# Design review: a nanobody against an ASCH domain-containing protein

Target, an ASCH domain-containing protein from Candidatus Kentron sp. LFY: MRRISCHKTIDQVEIGTKTVTRRNGWKHARPGDLLLIVDKIRTRERVRGLAIVRVVKVTREPLLAITDEEVAREGFAGKSTEWFITMFTRDFVCTRDDMVTRVEWRYLWRSGKRKYEAKRVARRIGQFFEASTLQSMA

Starting nanobody: QVQLVESGGGLVQAGDSLRLSCAASGRDLSGFGMGWFRQAPGKERERVASISPDGSDIDYADSVKGRFTISRDNAKRTLYLQMNTLKPEDTAVYYCAARPGNSSFYWGQGTQVTVSS

Structure prediction before any mutation:
């Protein structure tokens, strides 16, 4: 199961209000992909498993094309598009004209406020959704 | 007033590993994202990886995901790229980059990585 970090929007993942993320990579993400949302990508720290999601749509667009509605879906309700673009270009060393991958998902499982180790979530919860996917293909 | 200096490039065989370093001097970049870019002969410069200021969020190009690992040590003012399972397609000049605020990009001079088949 592929992992994706959402460090700035942990609360919004926990309550399920974040439904899209923009990335410079992830060009090969496809609808139907199963992702584990984690709180961070580190080799030496405990990593929380926040949610299991299924990708429903993948598109590419210029970063500057983001709308206010989309900023809210990113988990930053109340922030402007200018705020989002500035934060994104600062954090990921890119420009407003760069093409980004927009990944949209639906939630299958959420941790809520309990702190689960990502490895345990992948093993115990993720296997259920992988098995259910195989059964639904029949 | 930022200077970025890459090191650790070289000639290796396919399947080998290399670790690149980028030393930052002058302005403190701990509040800003950093990244690695590469440019092969006759091609445009492309993003390889980027890392948020505190290291918590990372983005990789699909071509390197699972093989390369970006990291940073803000106390040492150093950015790293661990490159595993190198392929001939990874041959390029690798550049360290930062974009503090809304300014232009700061670039290093680059370090050559050559992967023979």
């Amino acid at each position: 199961m592929r992992r994706i970090s959402c460090h700035k929007t942990i609360d919004q993942v926990e309550i399920g209000t974040k439904t899209v993320t923009r990335r410079n990579g992830w060009k090969h993400a496809r609808p139907g992909d199963l992702l584990l949302i984690v709180d961070k990508i580190r080799t030496r720290e405990r990593v929380r498993g926040l949610a299991i999601v299924r990708v429903v749509k993948v598109t590419r667009e210029p970063l500057l094309a983001i709308t206010d509605e989309e900023v809210a879906r990113e988990g930053f309700a109340g922030k402007s598009t200018e705020w989002f673009i500035t934060m994104f270009t600062r954090d990921f060393v890119c420009t407003r004209d760069d093409m980004v991958t927009r990944v949209e998902w639906r939630y299958l499982w959420r941790s809520g406020k309990r702190k689960y180790e990502a490895k345990r979530v992948a093993r115990r919860i993720g296997q259920f959704f992988e098995a259910s996917t195989l059964q639904s293909m029949a | 007033q930022v200077q970025l200096v890459e090191s650790g490039g070289g000639l290796v065989q396919a399947g080998d590993s290399l670790r690149l370093s980028c030393a930052a001097s002058g302005r403190d970049l701990s509040g800003f994202g950093m990244g690695w870019f590469r440019q092969a002969p006759g091609k445009e410069r492309e993003r390889v990886a980027s890392i948020s200021p505190d290291g918590s969020d990372i983005d990789y190009a699909d071509s390197v995901k699972g093989r390369f690992t970006i990291s940073r040590d803000n106390a040492k003012r150093t950015l790293y790229l661990q490159m595993n399972t190198l392929k001939p397609e990874d041959t390029a000049v690798y550049y360290c980059a930062a974009r503090p605020g809304n300014s232009s990009f700061y670039w290093g001079q680059g370090t050559q990585v050559t992967v023979s088949s």

The site combined a helical stretch around target R90, D91 and F92, the following loop through T95, and nearby strands and loops bearing S5, R23, N24 and R42. The nanobody met it with all three CDRs and part of its framework. Numbering is sequential along each chain rather than by an antibody scheme.

Every structure and binding outcome here came from computation, not experiment. Each trial changed the incumbent, the best design so far, and was compared with it.

## 1. F32Y/M34W/S52K

In CDR1, F32 lay against target R90 and M34 grazed target V93, while S52 in CDR2 rested on target D91. The predicted effect was strongly negative, and no reliable pose emerged. All three replacements were larger, so crowding was plausible, but none could be singled out.

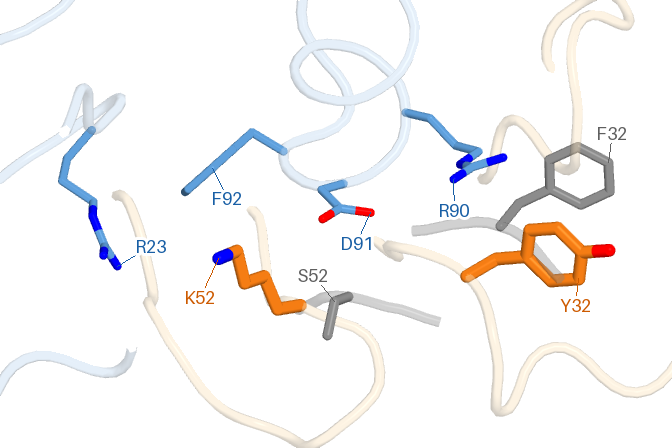
S52K and F32Y near target R23, R90, D91 and F92, with old side chains gray, new ones orange and target residues blue. The close-ups each come from a single predicted structure, whose polar contacts are dashed; the discussion ignores those that don't recur across predictions.

## 2. S52D

This change addressed only the serine beside target D91. The calculation heavily disfavored it and could not place the binder with confidence. Repulsion between aspartates may have contributed, though limited room would also fit the lysine result.

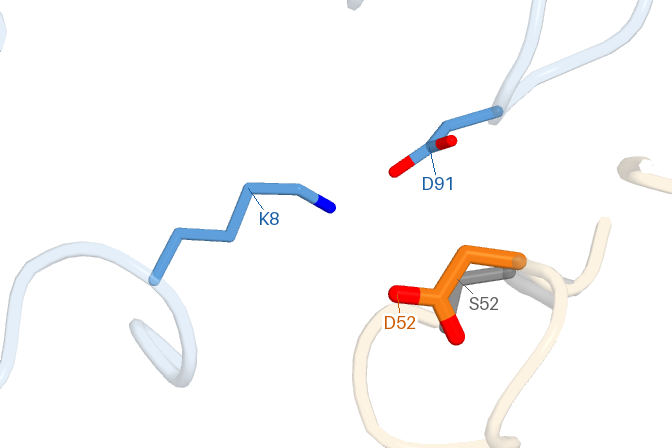
S52D, overlaid on the earlier pose, with target K8 and D91.

## 3. S56L

S56 in CDR2 touched target H7 and shared a backbone hydrogen bond with target I41. The change was computed to be about neutral, so the incumbent stayed. Leucine kept the H7 contact without the hydrogen bond, while binder D57 gained a salt bridge to target K8, perhaps an even trade.

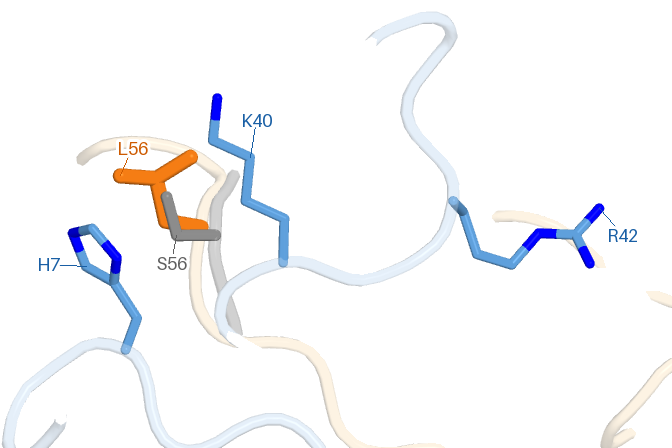
S56L with target H7, K40 and R42.

## 4. S56L/I58T

The same leucine came with a change at CDR2's I58, which had leaned on target I41. The pair was computed to be favorable and became the incumbent.

The pose shifted: L56 lay against target S5 and V47, and T58 had no lasting contact. Binder D57 traded its hydrogen bond to target S5 for a salt bridge to target R23, while binder S50 and D54 gained hydrogen bonds to target N24 and S5, respectively. Since S56L alone was neutral, I58T made the difference in this background, possibly by letting CDR2 settle differently.

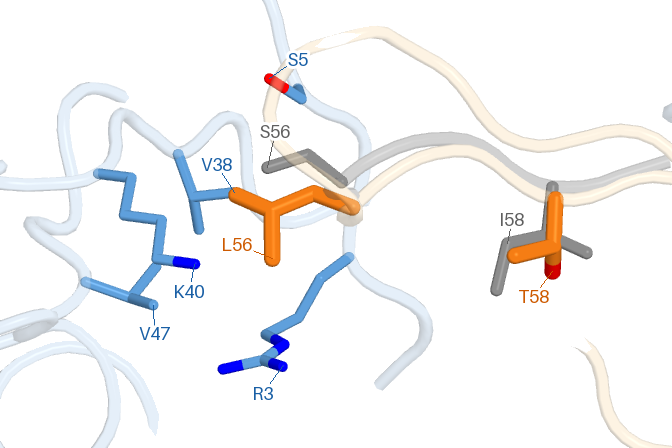
S56L/I58T with target R3, S5, V38, K40 and V47, the old binder overlaid on the new pose.

## 5. G31N/L56M/D59T

G31 in CDR1 skimmed target D91. In CDR2, L56 touched target S5 and V47, and D59 lay on target N24 and G25. The calculation favored the trio, which was carried forward.

N31 hydrogen-bonded to target R42, M56 rested on target S5 and K40, and T59 added a hydrogen bond to target N24. Binder N102 also reached target T86. The new polar contacts may have helped, although the credit could not be divided.

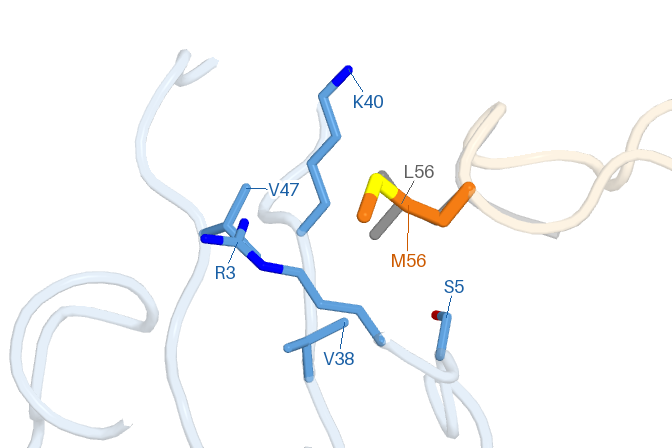
L56M with target R3, S5, V38, K40 and V47.

## 6. N31Q/G33Y

N31 held target R42, and its CDR1 neighbor G33 made a backbone hydrogen bond with target R90. The predicted effect was sharply negative, leaving no credible pose. A ring replacing glycine could have blocked that close backbone approach, though the longer glutamine may also have mattered.

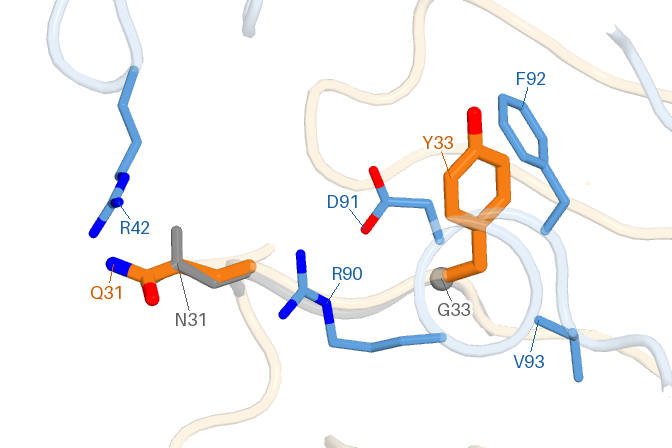
G33Y and N31Q, overlaid on the earlier pose, with target R42 and R90 through V93.

## 7. G35K/A97M

G35 in CDR1 and A97 in CDR3 each brushed target V93. Replacing them was computed to be highly unfavorable, and the placement became uncertain. Long side chains may have crowded V93 or the nanobody's own fold.

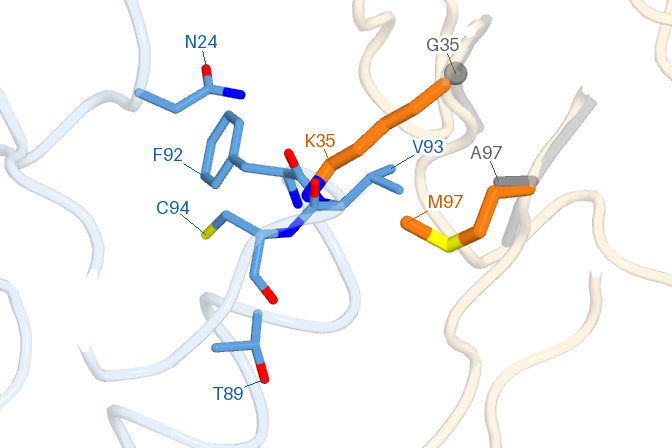
G35K/A97M, overlaid on the earlier pose, with target N24, F92, V93 and C94.

## 8. A98I

Binder A98 in CDR3 also had only glancing contact with target V93. The predicted effect was positive, making this the incumbent.

I98 itself made no steady target contact. Binder S50 now touched target V93, and framework R47 regained a hydrogen bond to the target F92 backbone while losing its salt bridge to target D98. The benefit was probably indirect, perhaps through firmer packing beneath CDR3.

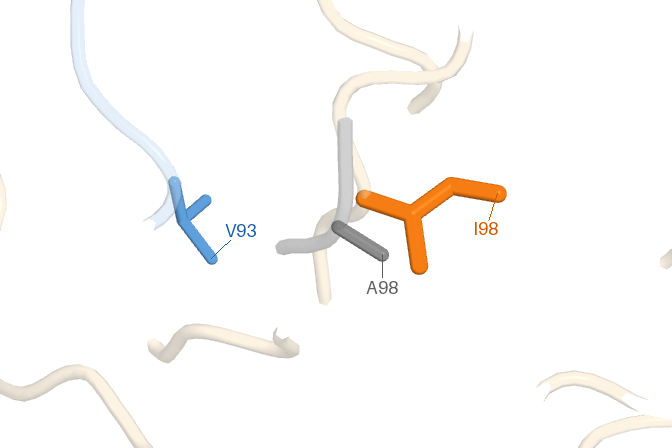
A98I with target V93.

## 9. S30G/D54I/D57K

S30 in CDR1 grazed target R42, and D54 hydrogen-bonded to target S5. D57 paired with target R23, hydrogen-bonded to target W26 and touched target F92. The calculation strongly disfavored the set and found no dependable pose. Removing both CDR2 acids and putting a positive charge near R23 offered a likely explanation.

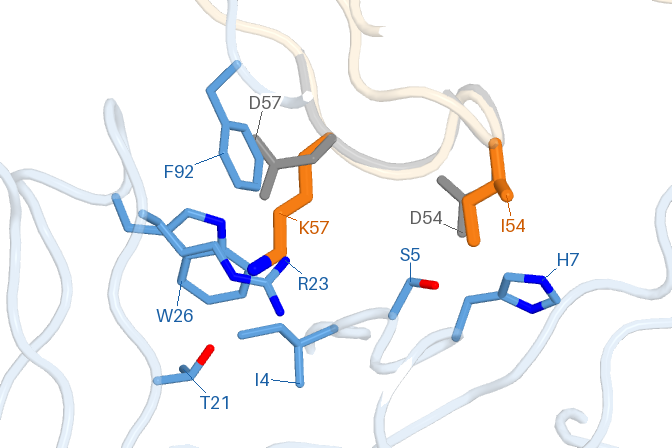
D57K and D54I, overlaid on the earlier pose, with target S5, R23, W26 and F92.

## 10. F32L/G33K/D54Q

F32 and G33 held target R90 by packing and a backbone bond, while D54 engaged target S5. These changes were computed to be very unfavorable, with no convincing complex. Each disturbed an existing contact, but a second poor result without G33 was consistent with a need for glycine.

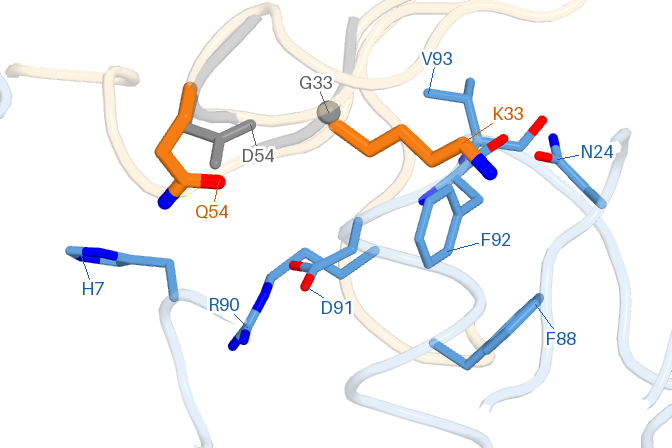
G33K and D54Q, overlaid on the earlier pose, with target H7, R90, D91 and F92.

## 11. D57I

This trial isolated the aspartate that contacted target R23, W26 and F92. The predicted effect was large and negative. Isoleucine kept only the F92 packing, and binder S50, D54 and M56 also lost contacts with target N24 or S5. The carboxylate apparently anchored much of CDR2, which a hydrocarbon of similar size could not do.

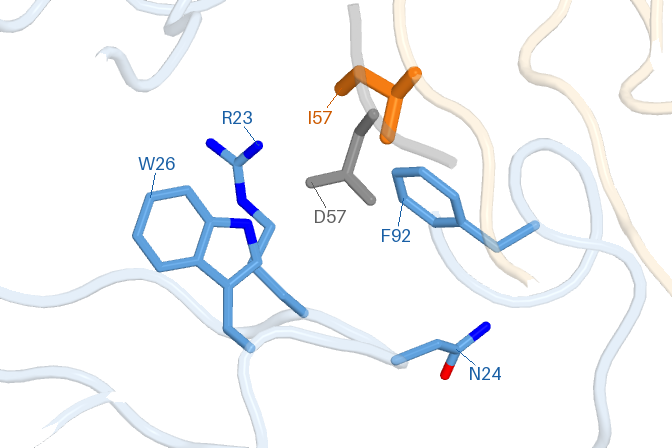
D57I with target R23, N24, W26 and F92.

## 12. M34F/I51P/T59Y

M34 lightly touched target V93, I51 in CDR2 skimmed target D91, and T59 hydrogen-bonded to target N24. The combination was heavily disfavored by the calculation, and its pose was unreliable. Proline might have distorted the strand entering CDR2, or either aromatic ring might have lacked room.

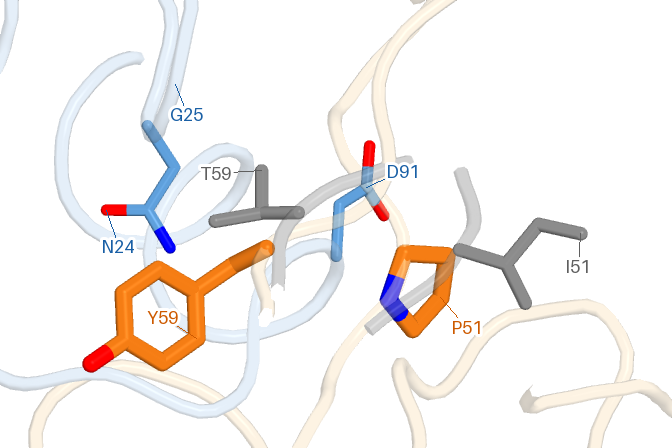
T59Y and I51P with target N24, G25 and D91.

## 13. R99Q/F105Q

In CDR3, R99 lay along target T89 and T95 and hydrogen-bonded to the target C94 backbone, while F105 covered target V93 through T95. The pair was computed to be markedly unfavorable, yielding no trustworthy pose. Glutamines probably lacked the arginine's reach and the ring's broad nonpolar face.

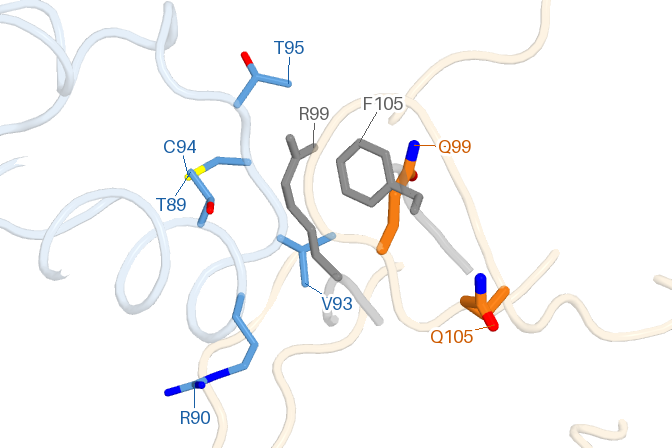
R99Q/F105Q with target T89, V93, C94 and T95.

## 14. G101L

G101 in CDR3 just reached target T89. The predicted effect was negligible, and the change was not kept. Leucine settled against target T86 and R90, and binder N31 gained a backbone hydrogen bond to R90. The contacts did not explain the absence of a gain.

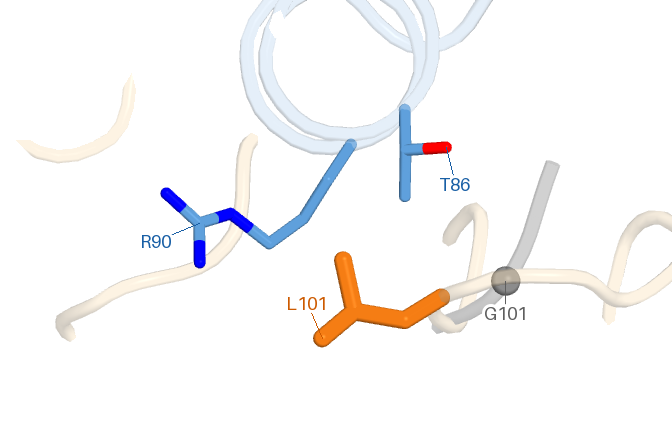
G101L with target T86 and R90.

## 15. F32Y/D57N/R99E

F32 rested on target R90, D57 paired with target R23, and R99 bonded to the target C94 backbone. The calculation strongly disfavored these changes and gave no assured placement. Asparagine could not form the salt bridge and glutamate could not donate arginine's hydrogen bond, so either loss might have sufficed.

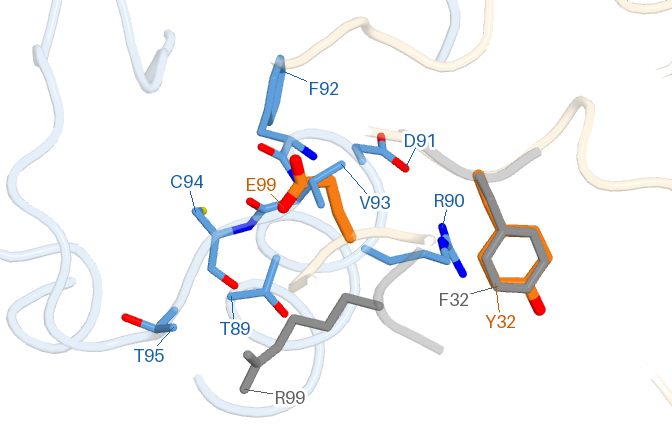
R99E and F32Y, overlaid on the earlier pose, with target T89 through T95.

## 16. M34W/S52R/F105V

M34 grazed target V93, S52 now only brushed target D91 and F92, and F105 spanned target V93 through T95. The predicted effect was severely negative, with no well-defined pose. Added bulk at 34 and 52, or reduced coverage at 105, could have been responsible. Acidic and basic replacements for S52 had all appeared in poor variants, suggesting a size limit.

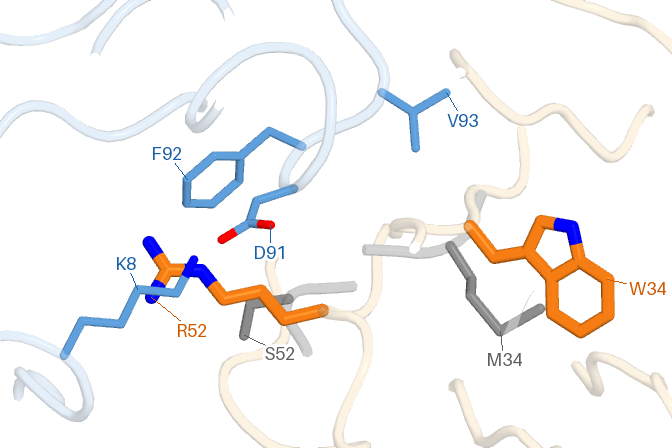
S52R and M34W with target K8, D91, F92 and V93.

## What the predictions favored

The best design came from trial 8 and carried G31N/S56M/I58T/D59T/A98I. It was computed to be far more favorable than the start, with a confidently modelled interface.

Final sequence: QVQLVESGGGLVQAGDSLRLSCAASGRDLSNFGMGWFRQAPGKERERVASISPDGMDTTYADSVKGRFTISRDNAKRTLYLQMNTLKPEDTAVYYCAIRPGNSSFYWGQGTQVTVSS

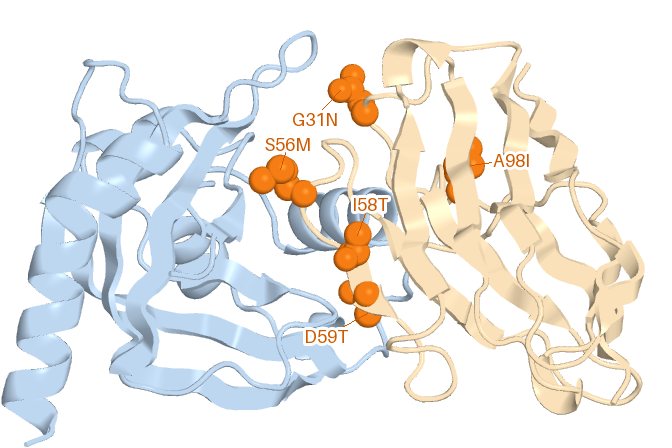
The whole final complex, with the target pale blue, the binder pale orange and side chains differing from the start as orange spheres.

The predictions favored an acid at binder 57, facing target R23 and W26. Around it, compact polar side chains supplied hydrogen bonds: binder D54 to target S5, S50 and T59 to target N24, and N31 to target R42. Flexible, nonpolar M56 lay on target S5 and K40, while T58 and I98 seemed to help indirectly.

Along target T89 through T95, the preferred design kept aromatic side chains at binder 32, 37 and 105, glycine at 33, and arginines at 47 and 99 to reach the target backbone. Extra bulk at 101 brought no predicted benefit.

The clearest changes to avoid were an acid at binder 52 and a hydrophobic replacement for D57. Larger residues at 33, 34, 35, 52 and 97, proline at 51, and loss of F32, D54, R99 or F105 were also disfavored, though only in combination with other changes.